# Side-chain preferences of an antibody Fv against SdhE

An isoleucine on one helix of the FAD assembly factor SdhE, from Pseudomonadota, offers a hydrophobic foothold amid polar and charged neighbors. The designs below are variants of an antibody Fv directed at this surface. Nothing here comes from an assay: structures and effects on binding alike are a model's predictions.

Target sequence: MSEPSQSRFKRLLFRAHHMGSNENDILFGRFAARRLSSFTPEQLDRFELLLGQTDSDLFDWVTGKSPVPAEFDHDVMAMIRTFVQTEASVP

Starting design: VH: EVQLVQSGAEVKKPGASVKVSCKASGYNFTKRVIHWVRQAPGQGLEWIGYILARLNIRTYRRKFQGRVTMTADTSTSTVYMELSSLRSEDTAVYYCARNDDEIKHVFILAYWGQGTLVTVSS VL: DVQVTQSPSSLSASVGDRVTITCRSSQSIDDEYGYSSLSWYLHKPGKAPQLLIYEVSNRASGVPDRFSGSGSGTDFTLTISSLQPEDFATYYCQQSDFHTSTFGQGTKVEIK

Numbering runs sequentially along each chain and follows no antibody scheme. Binder residues are marked VH or VL, and unmarked residues belong to SdhE.

In the starting complex, VH Y50, VH L52 and VH I57 of CDR-H2 gather around that isoleucine, I26. CDR-H1 meets N22 and E23, while VL aromatics cover the stretch from S7 to H18. Each design is made from and compared with the working design, the best one up to that point.

## The VH loops around N22 and I26

VH V33H scores far below the starting design. The CDR-H1 valine rests against N22 and hydrogen bonds to it through the backbone. With histidine the model finds no reliable placement, so the new contacts are unknown, though the larger, polar ring may not fit this close to the target. The valine stays.

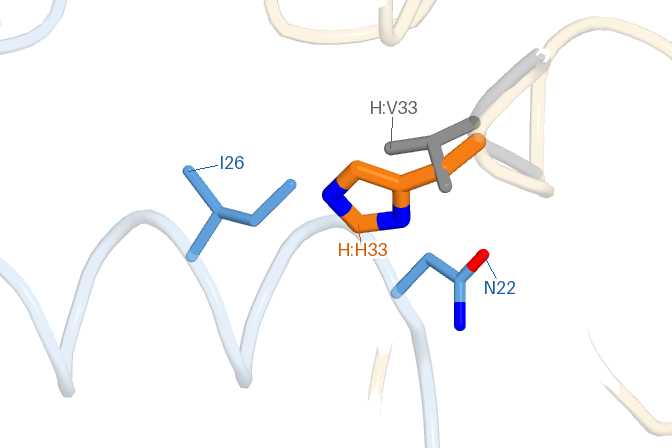
VH V33H is laid onto the earlier design's pose beside N22 and I26, with the old side chain gray, the new one orange and target residues blue. Dashes in these pictures mark polar contacts in a single prediction; the description keeps to bonds found in a majority of the models.

With VH N99D, the Fv is about as likely to bind as before, by the model. The CDR-H3 asparagine only grazes N22, whereas aspartate hydrogen bonds to it. Elsewhere, VH Y60 reaches P91 and VL Y35 reaches H17, but VH K104 leaves G20. These shifts may offset one another, and the edit is not kept.

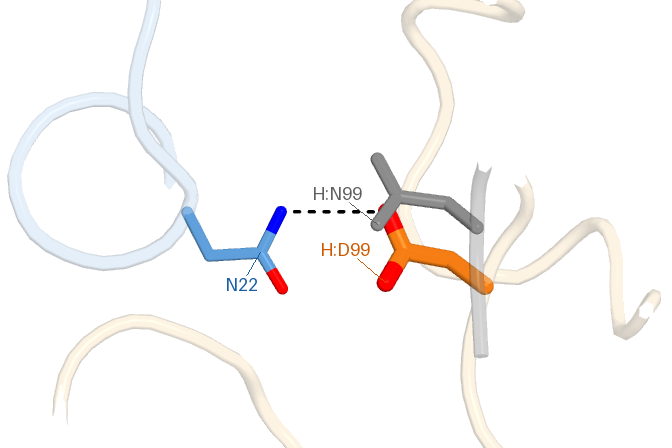
VH N99D is shown with target N22.

The pair VH I57Y and VH R58S makes binding far less likely, by the model. In the working design, VH I57 lies against I26, A88 and S89, while VH R58 only brushes R30, S89 and P91. The variant cannot be placed with confidence. A tyrosine too bulky for the isoleucine's space is a plausible cause, but the edits are not separated, and both are dropped.

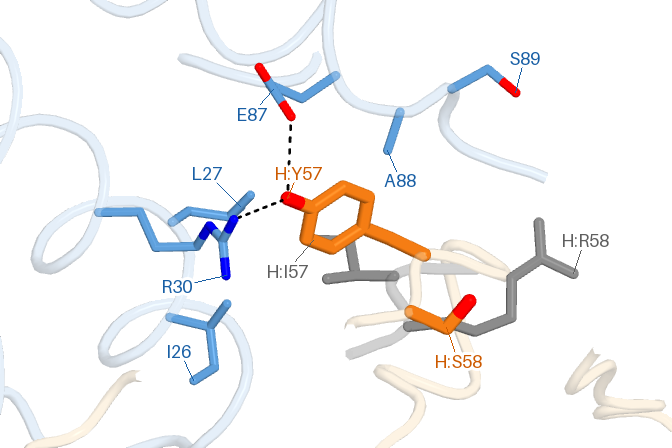
VH I57Y and VH R58S are shown with target I26, L27, R30, E87, A88 and S89.

VH R32Y scores above the starting design and becomes the working design. Arginine and tyrosine alike make only marginal contact with N22, so the effect appears indirect. The backbone hydrogen bond to N22 passes from VH V33 to VH K31, whose contact with E23 becomes a salt bridge. VH I57 also meets R30, while VL Y33 loses its hydrogen bond to S7. Replacing the neighboring positive charge may help VH K31 settle toward E23.

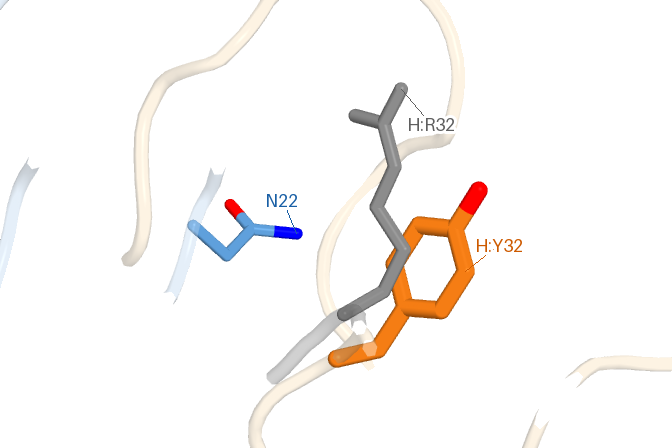
VH R32Y appears beside target N22.

By the model, VH L52K is far less likely to bind and is set aside. The leucine presses against E23 and I26, whereas the lysine variant has no dependable bound structure. Lysine could in principle pair with E23, but it would also bring a charge close to the hydrocarbon side chain of I26, which probably costs more than the pairing returns.

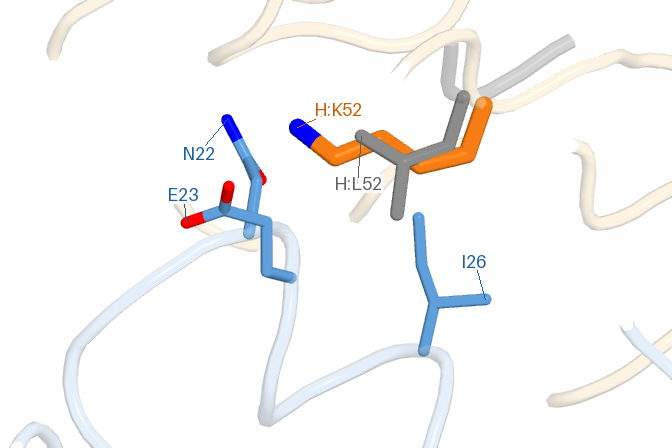
VH L52K is shown with target N22, E23 and I26.

## The VL aromatics and the VH contacts from N22 to I26

Together, VH Y50F and VL Y35I score below the working design and are not kept. Phenylalanine preserves the VH tyrosine's contact with I26, although nearby VH I57 loses R30. In CDR-L1, the tyrosine lies against H17 and H18, while isoleucine meets L13 and H17. A flat ring may suit the histidines better than a branched chain does, but the missing VH hydroxyl could also matter.

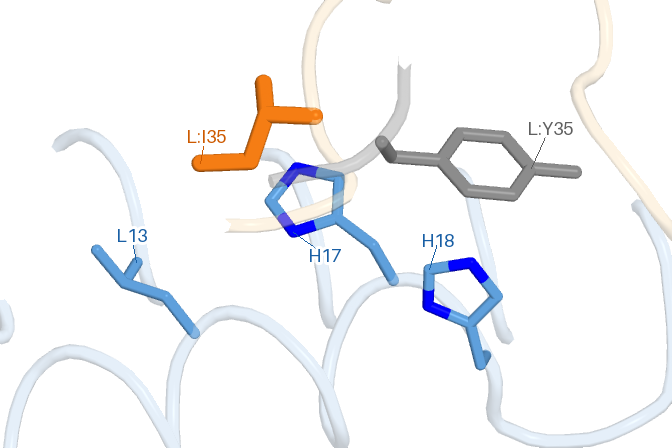
VL Y35I is shown with target L13, H17 and H18.

A design with VH N99T and VL Y35N is less likely to bind, by the model. Threonine retains the hydrogen bond to N22 that VH N99 makes in the working design, but the short VL asparagine gives up H17 and H18 and finds no stable partner. VH K31 also loses its bonds to N22 and E23. New contacts from VH V33 to N22, VL D31 to F14 and VL F98 to H18 apparently fail to compensate, and neither edit is retained.

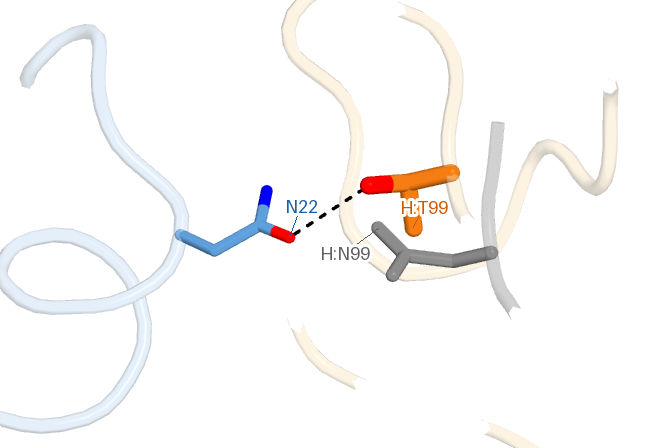
VH N99T appears with target N22.

Combining VH V106D with VL Y33W puts the design far below the working design. Tryptophan keeps the VL tyrosine's contact with K10 and adds R11. Aspartate still touches I26, as the CDR-H3 valine does, but brings a negative charge close to D25. Packing elsewhere grows at L13, I26 and L27 and recedes at H17 and R30. Repulsion from D25 is a likely liability, though untested on its own, and both edits are discarded.

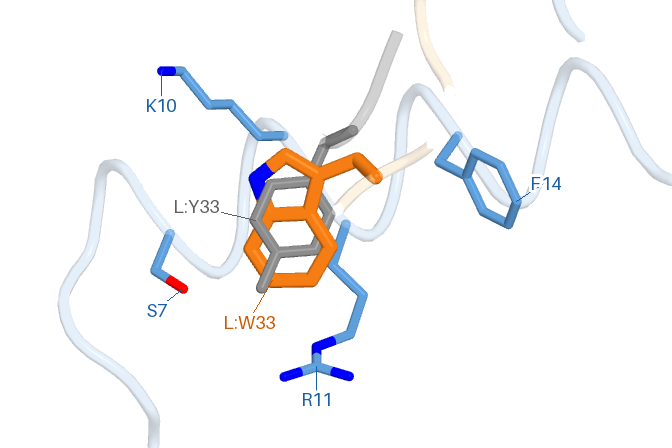
VL Y33W is shown with target S7, K10, R11 and F14.

VH K31H with VH K104S scores below the working design, which stays unchanged. Histidine keeps the backbone bond to N22 but trades the salt bridge with E23 for a hydrogen bond. VH position 104 remains peripheral, skimming G20 as lysine and N22 as serine. VH V106 gains N22 and VL F98 gains L13, yet the loss of positive charge near an acidic stretch of the target may weigh more.

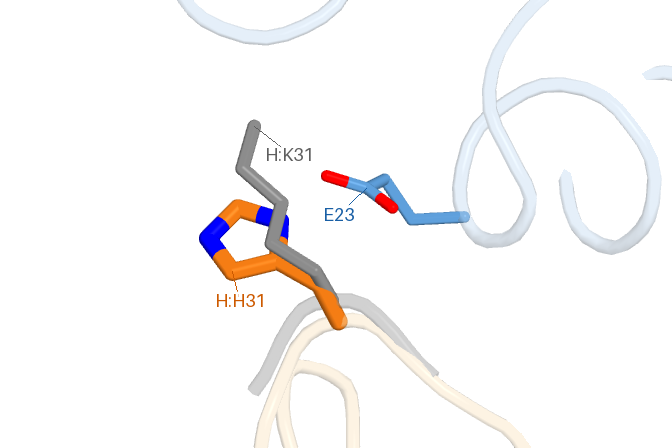
VH K31H appears beside target E23.

VH V33P and VL F98Y together make the Fv more likely to bind, by the model, and both enter the working design. The valine only skims I26 at this stage, whereas proline sits against both N22 and I26. In CDR-L3, phenylalanine contacts H17, D25 and I26, while tyrosine lies against H17 and H18. VL Y33 gains F14, although VL Y35 leaves H17 and VH K31 loses its salt bridge. A compact proline may steady CDR-H1, and a ring with a polar tip may suit the histidines, but neither edit can be credited alone.

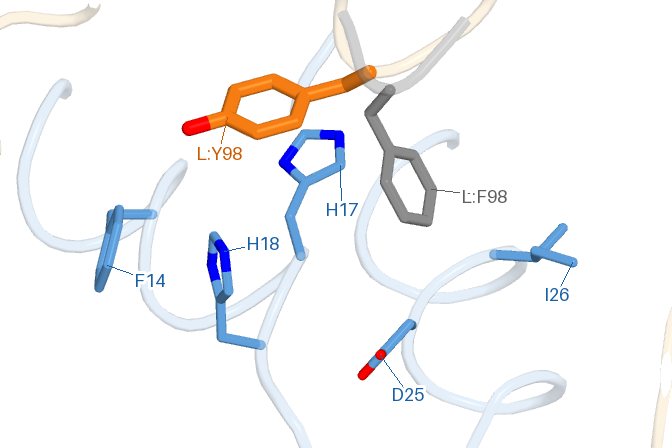
VL F98Y is shown with target F14, H17, H18, D25 and I26.

VH N99Y falls far below this working design and is dropped. Like asparagine, tyrosine hydrogen bonds to N22, and it also presses against that residue, while VH P33 loses its own contact there. The large ring seems to crowd out the proline, so an added contact need not mean a better fit.

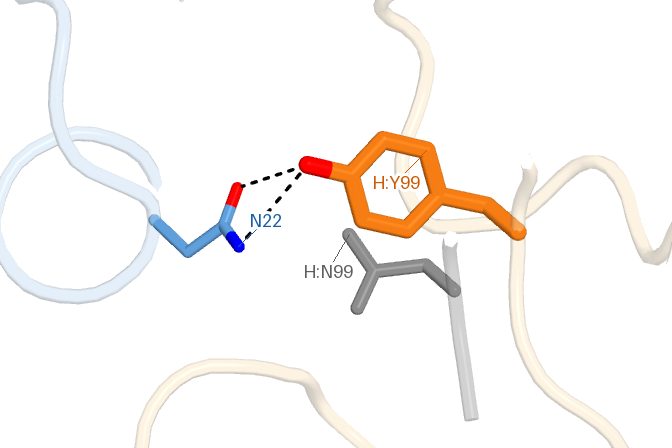
VH N99Y is shown with target N22.

## CDR-H2, F59 and the target's C-terminal end

The design carrying VH R54I and VH V106Y scores above the working design and replaces it. The arginine contacts F59 and forms a salt bridge with E23, but lies near the like charge of K65. Isoleucine keeps F59 without that repulsion, and VH K31 recovers its own bridge to E23. In CDR-H3, tyrosine extends the valine's coverage from I26 to D25 without adding a charge. Either change, or both, could explain the gain.

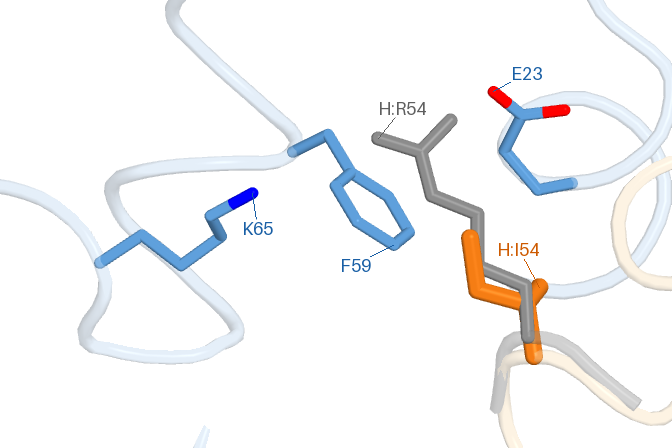
VH R54I is shown with target E23, F59 and K65.

By the model, VH R58P with VL G34D is less likely to bind, so neither is kept. VH R58 now hydrogen bonds to the backbone of A88 and rests on P91. Proline keeps P91 and makes a backbone hydrogen bond to R30, but has no donor for A88. VH N56 also lets go of A88, VH I57 shifts from E87 to A88, and VH L55 reaches E23. VL position 34 only grazes F14 either way, which suggests that the lost bonds to A88 matter more.

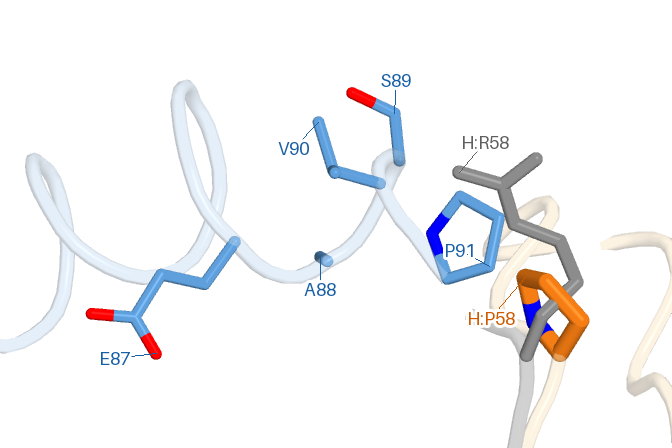
VH R58P is shown with target E87, A88, S89, V90 and P91.

Paired instead with VL T100S, VH R58P scores far below the working design, and the pair is set aside. Proline here loses A88 and P91 and merely brushes R30. VH N56 again releases A88, while VH I57 gains it and VH L55 gains E23. Neither threonine nor serine at VL position 100 holds a lasting target contact. The shared proline is the likelier cause in both designs, although it is never tested alone.

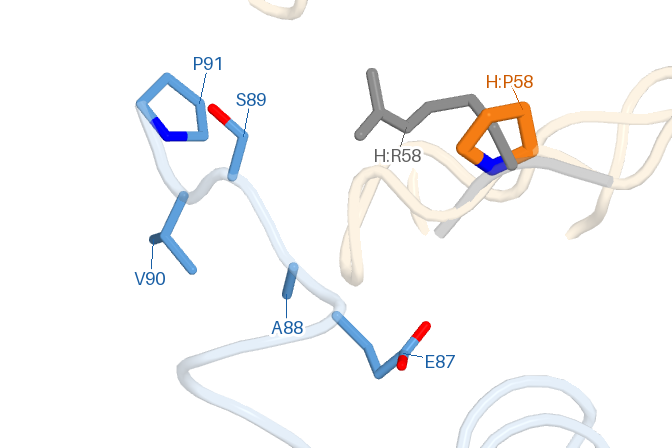
VH R58P appears beside the target stretch from E87 to P91.

VH L52N and VL D30Y leave the Fv far less likely to bind, by the model, and are not carried forward. Asparagine keeps the leucine's contact with I26 but loses E23, which VH L55 picks up. VL position 30 has no persistent contact before or after. As with lysine at VH position 52, a polar group beside I26 seems a poor substitute for leucine, though an indirect VL effect remains possible.

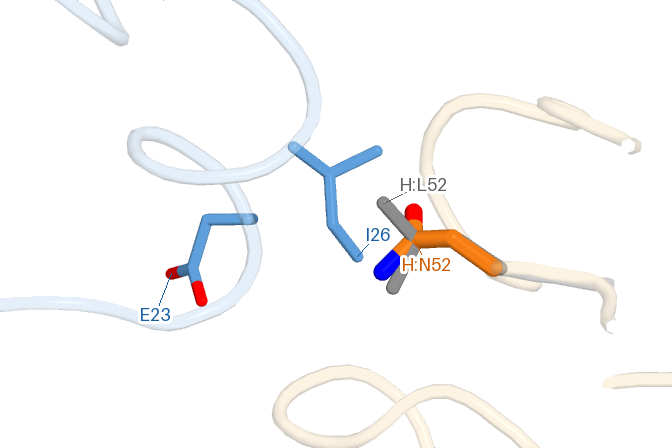
VH L52N is shown with target E23 and I26.

## The whole interface

The best design overall carries VH R32Y, VH V33P, VH R54I, VH V106Y and VL F98Y. It scores far above the starting design, and its interface is predicted with confidence.

Final design: VH: EVQLVQSGAEVKKPGASVKVSCKASGYNFTKYPIHWVRQAPGQGLEWIGYILAILNIRTYRRKFQGRVTMTADTSTSTVYMELSSLRSEDTAVYYCARNDDEIKHYFILAYWGQGTLVTVSS VL: DVQVTQSPSSLSASVGDRVTITCRSSQSIDDEYGYSSLSWYLHKPGKAPQLLIYEVSNRASGVPDRFSGSGSGTDFTLTISSLQPEDFATYYCQQSDYHTSTFGQGTKVEIK

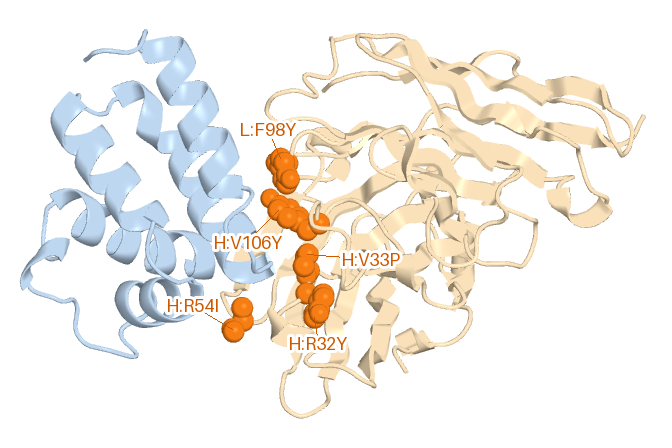
The final complex shows SdhE in pale blue and the Fv in pale orange, with side chains that differ from the start as orange spheres.

The predictions favor a hydrophobic and aromatic cover over I26, formed by VH P33, VH Y50, VH L52, VH I57 and VH Y106 and extended to F59 by VH I54 and VH L55. At N22 and E23 they favor a compact residue at VH 33, a small hydrogen-bonding one at VH 99, and lysine at VH 31 with tyrosine beside it. The A88 backbone takes hydrogen bonds from VH N56 and VH R58, while tyrosines at VL 33, VL 35 and VL 98 cover the stretch from R11 to H18.

Single edits argue against bulky rings at VH 33 or VH 99 and against lysine at VH 52. Less certainly, because the edits come in pairs, the predictions also disfavor like charges near D25 or K65, asparagine at VH 52, tyrosine at VH 57, proline at VH 58 and loss of the ring at VL 35.